Q: The target is 2-dehydro-3-deoxy-phosphogluconate aldolase from Gammaproteobacteria: MKNWKTSAESILTTGPVVPVIVVKKLEHAVPMAKALVAGGVRVLEVTLRTECAVDAIRAIAKEVPEAIVGAGTVLNPQQLAEVTEAGAQFAISPGLTEPLLKAATEGIIPLIPGISTVSELMLGMDYGLKEFKFFPAEANGGVKALQAIAGPFSQVRFCPTGGYFSG

The starting design is an 81-residue minibinder: MKLKEILEKLDEYETPEEKAEELRKIAKEEGTLFRVEGSKRKIPLDDEIAEQIEVEVYGDEEDAIKVFLAFYEFFKELLNQ

A model of the two together, with the target as the first chain:
């Protein structure tokens, strides 16, 4: 994507794992991010489930520039714009819509959306996306279903973040 | 085993590799160290910590151990306040 400051692939391959974090108290955002970076975990996903989430992203982006902070549970263009303004370097969504895809292609940070079906994958590809998550993975049939969906599409990648399996 | 007890056991070791091995032992003895919900693993947080932060890892147990150890100093600081 030409407008994106950093590729989705680059972010997803920076480290071995991307923790998904719900920050319930703003005061913990910066100390937490510093600890993660010191421990070798530079890429972190802060979900939009709490009132302080956007402020947490902003604080981390400003005070811990070594961290690659992104936003999780981004559902629409307004949230994408808000987290981008706050300094998020990537966005994760549980699904995709044409308004969200359009906003992502016009924006400056990568979107990695979830898909459950071939048609959703094809729609994301029409907007030029190459990285996706299979979500919710277990409810949609797990690895076998993913392999069946992904087989015709050698040029796309599925990241391990954002899947579910029941044991 | 509660988070504080896990951290105290890890304090006996100096290197991340030694701490990781201890976590593997705890996971083997407890059946699973991390609470598993589908494809994600949740770090075992005491109620007082869970009111402040939640951490999930989409990956295997080794991925969850890496995240736990990165959080190690943060958890210690949080519990000592």
């Amino acid at each position: 994507m030409k407008n994106w400051k950093t590729s989705a692939e680059s972010i997803l391959t920076t480290g071995p794992v991307v923790p998904v974090i719900v920050v319930k108290k703003l005061e913990h955002a910066v100390p937490m991010a510093k600890a993660l970076v010191a421990g070798g975990v530079r890429v972190l996903e802060v979900t939009l489930r709490t009132e302080c989430a956007v402020d947490a992203i902003r604080a981390i982006a400003k005070e811990v520039p070594e961290a690659i902070v992104g936003a999780g549970t981004v559902l629409n263009p307004q949230q994408l714009a808000e987290v981008t303004e706050a300094g998020a370097q990537f966005a994760i969504s549980p699904g995709l819509t044409e308004p969200l895809l359009k906003a992502a292609t016009e924006g400056i940070i990568p979107l990695i959306p979830g898909i459950s079906t071939v048609s959703e994958l094809m729609l994301g590809m029409d907007y030029g996306l190459k990285e996706f998550k299979f979500f919710p993975a277990e409810a949609n049939g797990g690895v076998k279903a993913l392999q069946a969906i992904a087989g015709p599409f050698s040029q796309v990648r599925f990241c391990p973040t954002g899947g579910y399996f029941s044991g | 085993m509660k988070l504080k007890e896990i951290l105290e056991k890890l304090d006996e070791y100096e290197t991340p590799e030694e701490k990781a091995e201890e976590l593997r032992k705890i996971a083997k003895e407890e059946g699973t160290l991390f609470r598993v919900e589908g494809s994600k693993r949740k770090i075992p947080l005491d109620d007082e910590i869970a009111e402040q932060i939640e951490v999930e890892v989409y990956g295997d147990e080794e991925d969850a151990i890496k995240v736990f150890l990165a959080f190690y100093e943060f958890f210690k600081e949080l519990l000592n306040q």

How does it sit on the target?

A: Every structure and binding outcome here is a computational prediction, not a measurement. The binder's Gln52, Glu54 and Glu56 form backbone hydrogen bonds with target Lys24, Val22 and Val20, pairing along a strand. The binder's fourth helix lays Val67, Ala70, Phe71 and Phe74 over a largely hydrophobic target surface that includes Val17, Pro19, Met32 and Leu36. Ser39, in a binder loop, rests against target Tyr164.

Q: Quick sanity check on K40T: gain, loss, or wash?

A: A predicted wash. Neither lysine nor threonine keeps a steady hold on the target from this loop position, so the starting design remains the current lead.

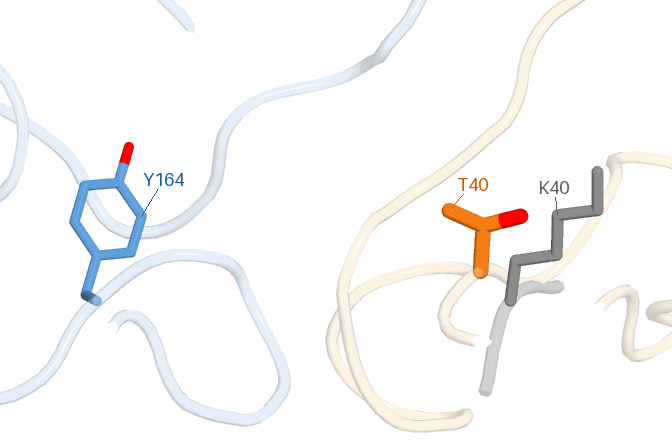
K40T near target Tyr164, with the old side chain gray, the new one orange and the target's residues blue. Only one of the repeated predictions is pictured each time, with dashes for its possible hydrogen bonds; only those that persist from model to model count as bonds in the text.

Q: What is your best estimate for S39D: does it strengthen, weaken or preserve binding?

A: It strengthens binding, by this prediction. The loop residue trades target Tyr164 for Pro136, Ala137 and Glu138, and hydrogen-bonds to the backbone of the latter two. A carboxylate is a good partner for backbone NH groups, which probably outweighs the like charge on nearby Glu138. Binder Glu56 also gains a salt bridge to target Arg49. This becomes the current lead.

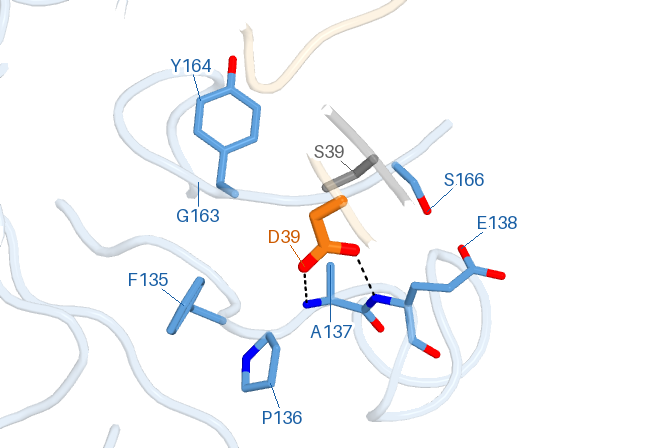
S39D with target residues including Pro136, Ala137, Glu138 and Tyr164.

Q: Does Q52K impair binding?

A: No, predicted binding is left intact. At this third-helix position, lysine loses glutamine's hydrogen bond to target His28 but still lies against it and keeps the backbone bonds to target Lys24 and Lys25. The lost bond therefore seems dispensable. With nothing gained overall, Gln52 stays.

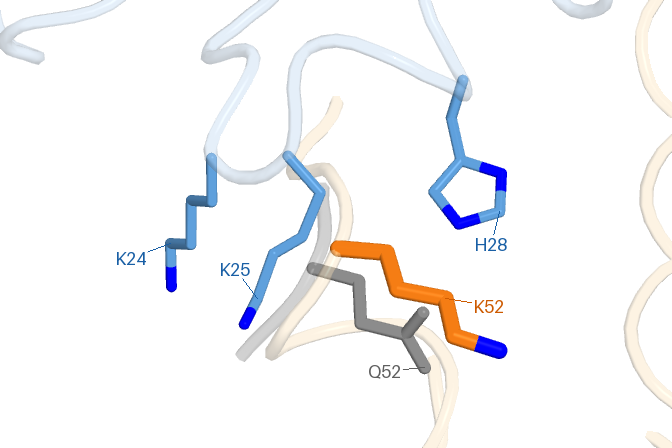
Q52K with target Lys24, Lys25 and His28.

Q: Rank F75L against the current lead: which binds more strongly?

A: Neither; they look equivalent as modelled. Although this position is on the fourth helix, neither side chain touches the target consistently. The mutation is not kept.

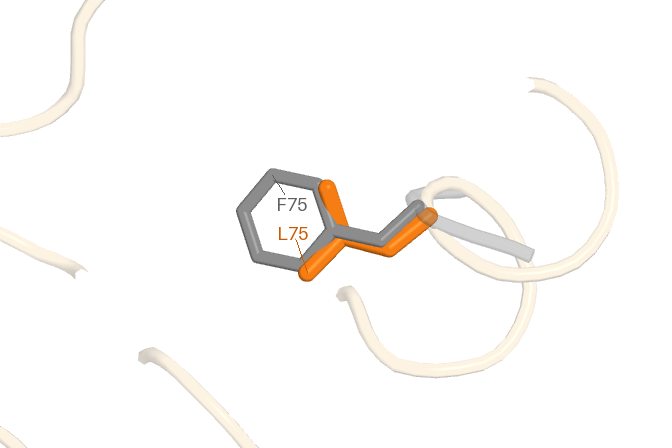
F75L, with no target residue close enough to draw.

Q: Should E12K be avoided?

A: Not necessarily; it is predicted to be neutral. The charge reversal falls on the first helix, with no lasting target contact before or after. Glu12 stays.

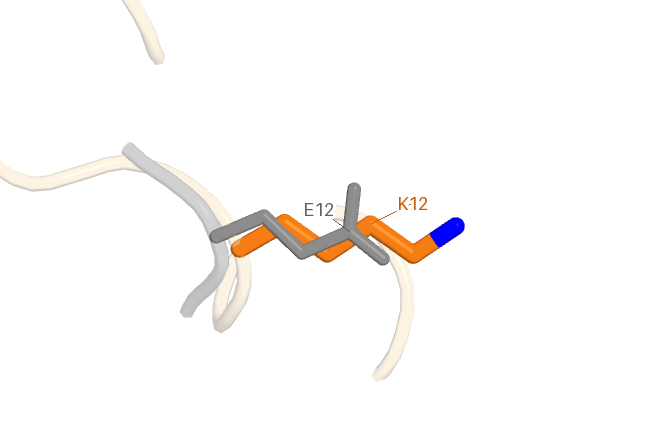
E12K, with no target residue within drawing range.

Q: Is binding preserved, improved, or reduced following K66L?

A: Preserved, in the prediction. Lysine on the fourth helix touches target Pro16, and leucine reaches Val41 as well. Binder Ala70 loses its own contact with Val41, however, so the packing may simply be redistributed. The current lead is unchanged.

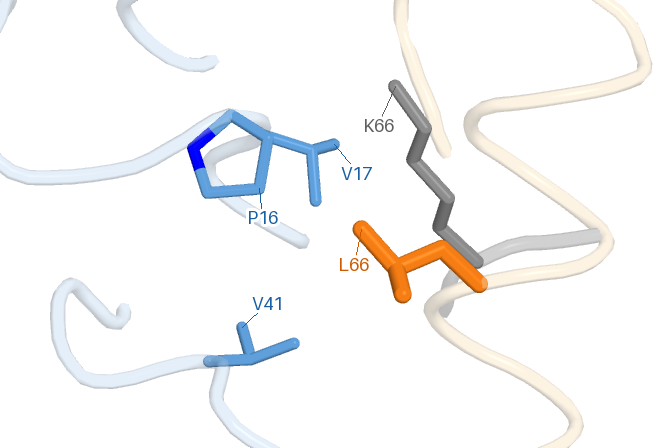
K66L with target Pro16, Val17 and Val41.

Q: Is D63L a gain, a loss, or a wash?

A: A computed wash. Leucine keeps this fourth-helix position against target Val17 and adds Pro16. A hydrophobic side chain looks well suited to those neighbours, yet the extra contact brings no evident benefit, and Asp63 stays.

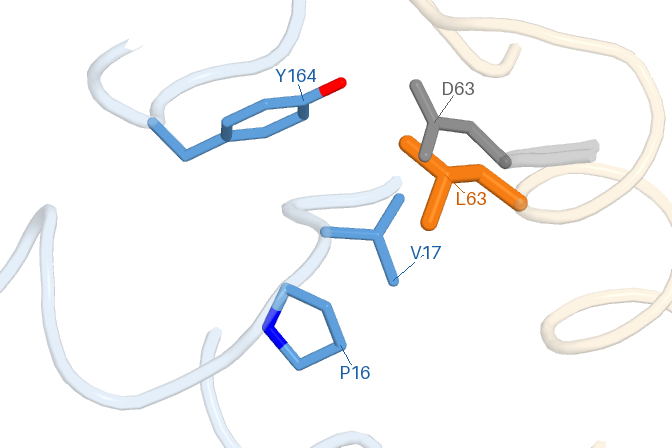
D63L with target Pro16, Val17 and Tyr164.

Q: Would you expect E56Q to strengthen, weaken or preserve binding?

A: The expectation is that it preserves binding. Glutamine gives up the salt bridge to target Arg49 while keeping the backbone hydrogen bond to Val20. That suggests this strand position does not depend on its charge. The step is not carried forward.

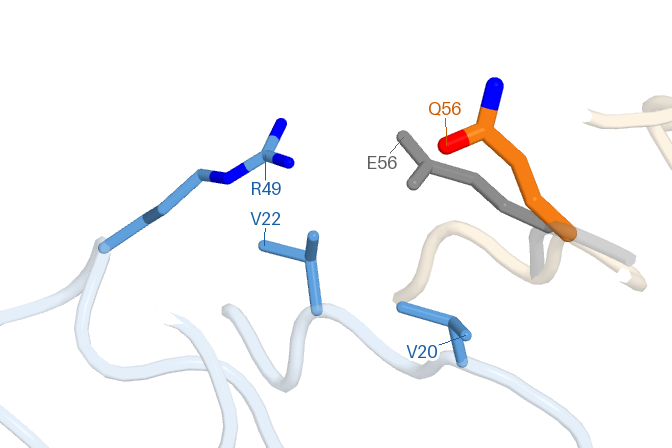
E56Q with target Val20, Val22 and Arg49.

Q: Does E54S impair binding?

A: Yes, predicted binding is impaired. Glutamate on the binder's strand lies against target Val22 and Lys24 and forms a salt bridge with the lysine. Serine keeps the backbone pairing and contact with Val22 but, being short and uncharged, lets go of Lys24. That is the likely cost. Binder Glu56 also loses its bridge to target Arg49, though the previous step suggests that is tolerable. Glu54 stays.

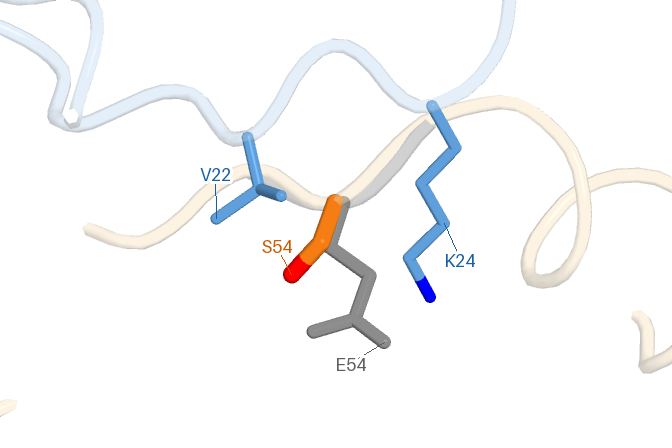
E54S with target Val22 and Lys24.

Q: Which binds more strongly, A70M or the current lead?

A: The current lead, as predicted. Alanine on the fourth helix nestles against target Leu36, Gly39 and Val41, whereas methionine retains only Val41. Along the same helix, binder Asp63 and Lys66 lose touch with target Val17 and Pro16. The longer side chain probably has no room here and disturbs how the helix settles. Ala70 stays.

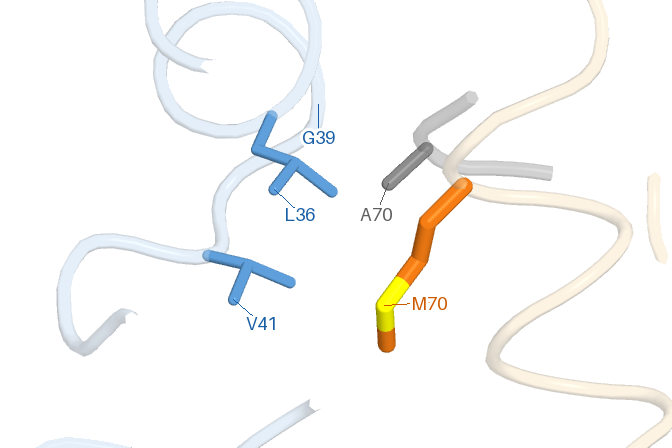
A70M with target Leu36, Gly39 and Val41.

Q: Should F71L be avoided?

A: No, it boosts predicted binding. Phenylalanine on the fourth helix contacts target Ile21, Met32 and Leu36, and leucine keeps only Leu36. The gains appear elsewhere: binder Val57 now meets target Val17 and Pro19, and binder Tyr58 hydrogen-bonds to target Lys133. A smaller hydrophobic side chain may let the loop after the strand sit closer. F71L joins S39D in the current lead.

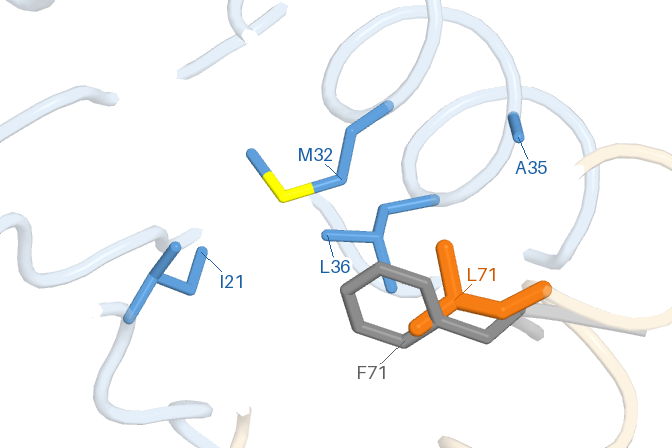
F71L with target Ile21, Met32, Ala35 and Leu36.

Q: Following E51P, is binding preserved, improved, or reduced?

A: Reduced, according to the prediction. Both residues only graze target Lys24, so direct contact does not explain it. Elsewhere, binder Asp39 parts from target Pro136, and binder Val57 from target Val17 and Pro19. Proline restricts the backbone and lacks an amide hydrogen, so it may distort the third helix where it leads into the strand. Glu51 stays.

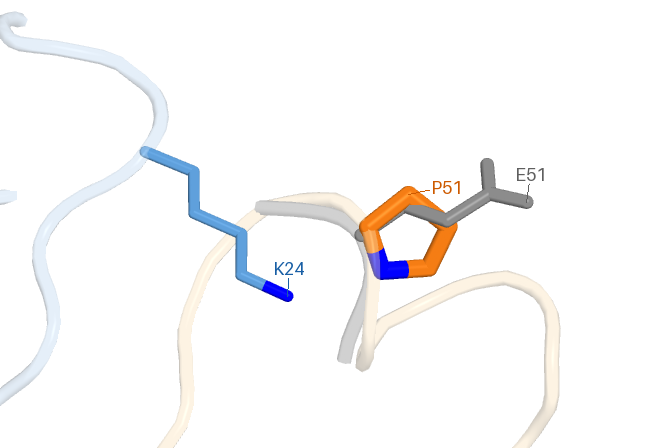
E51P with target Lys24.

Q: A quick check on K66R: gain, loss, or wash?

A: A wash, as computed. Arginine keeps the positive charge and the contact with target Pro16, and adds Val41. As with leucine here, reaching Val41 brings no apparent advantage, so Lys66 stays.

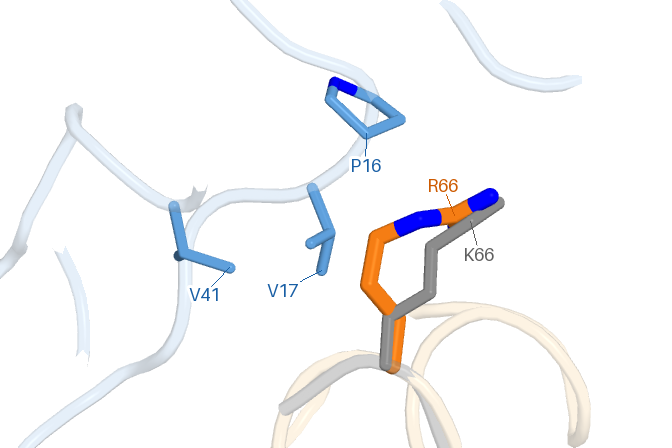
K66R with target Pro16, Val17 and Val41.

Q: By your best estimate, does I53L strengthen, weaken or preserve binding?

A: It is predicted to preserve it. This strand residue shifts from target Ile21 and Met32 to His28. Binder Gln52 stops packing against that histidine, and binder Val57 loses target Val17 and Pro19. The contacts do not show why these losses are tolerated, and they caution against crediting Val57 alone for the effect of F71L. Ile53 stays.

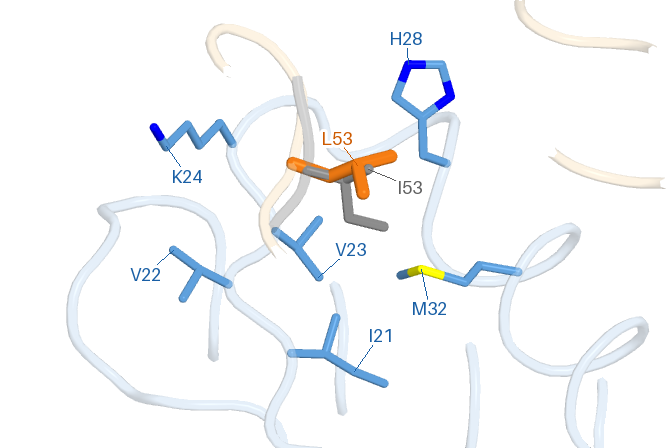
I53L with target residues including Ile21, His28 and Met32.

Q: Does A50W impair binding?

A: No, modelled binding holds steady. This third-helix residue hydrogen-bonds to target Lys24 through its backbone, which tryptophan also does, and the large ring finds no contact of its own. Some contacts shift elsewhere, including loss of the bond from binder Tyr58 to target Lys133, without a net effect. Ala50 stays.

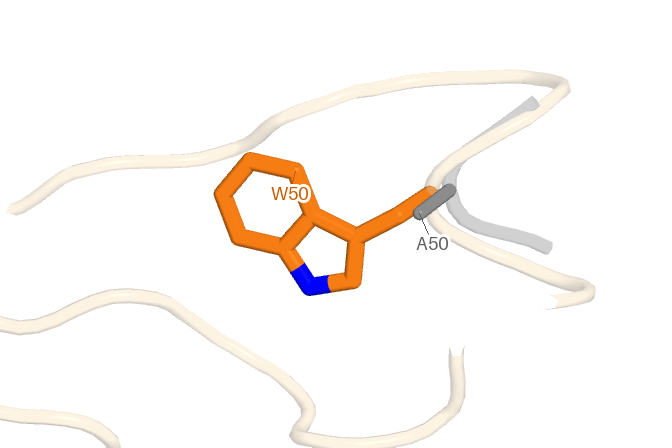
A50W, with no target residue near enough to show.

Q: Which design comes out best overall?

A: The one carrying S39D and F71L: MKLKEILEKLDEYETPEEKAEELRKIAKEEGTLFRVEGDKRKIPLDDEIAEQIEVEVYGDEEDAIKVFLALYEFFKELLNQ

It is predicted to bind far better than the starting design, and its interface is modelled with confidence.

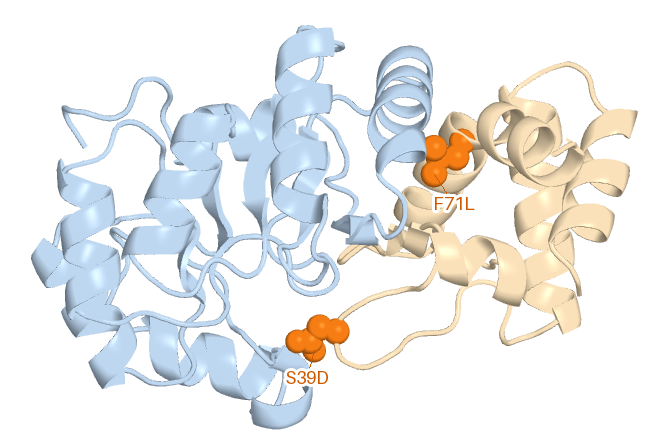
The whole final complex, with the target pale blue, the binder pale orange and the side chains changed by S39D and F71L as orange spheres.

Q: What does this target want from a binder?

A: The predictions favor backbone pairing from binder positions 52, 54 and 56 along the target stretch from Val20 to Lys25. Glutamate is preferred over serine at 54, probably because it reaches target Lys24, while 52 tolerates lysine, 53 leucine and 56 glutamine. In the binder's loop, they favor aspartate at 39, hydrogen-bonded to the backbone of target Ala137 and Glu138.

On the fourth helix, they favor a hydrophobic face with carefully sized side chains: small alanine at 70, and leucine over phenylalanine at 71. Binder Val67 and Phe74 belong to that face, and Val57 and Tyr58 add loop contacts, but no mutation tests those positions. Extra contacts from 63 or 66 bring no computed gain. The changes to avoid, by these predictions, are added bulk at 70, a short uncharged side chain at 54, and proline at 51.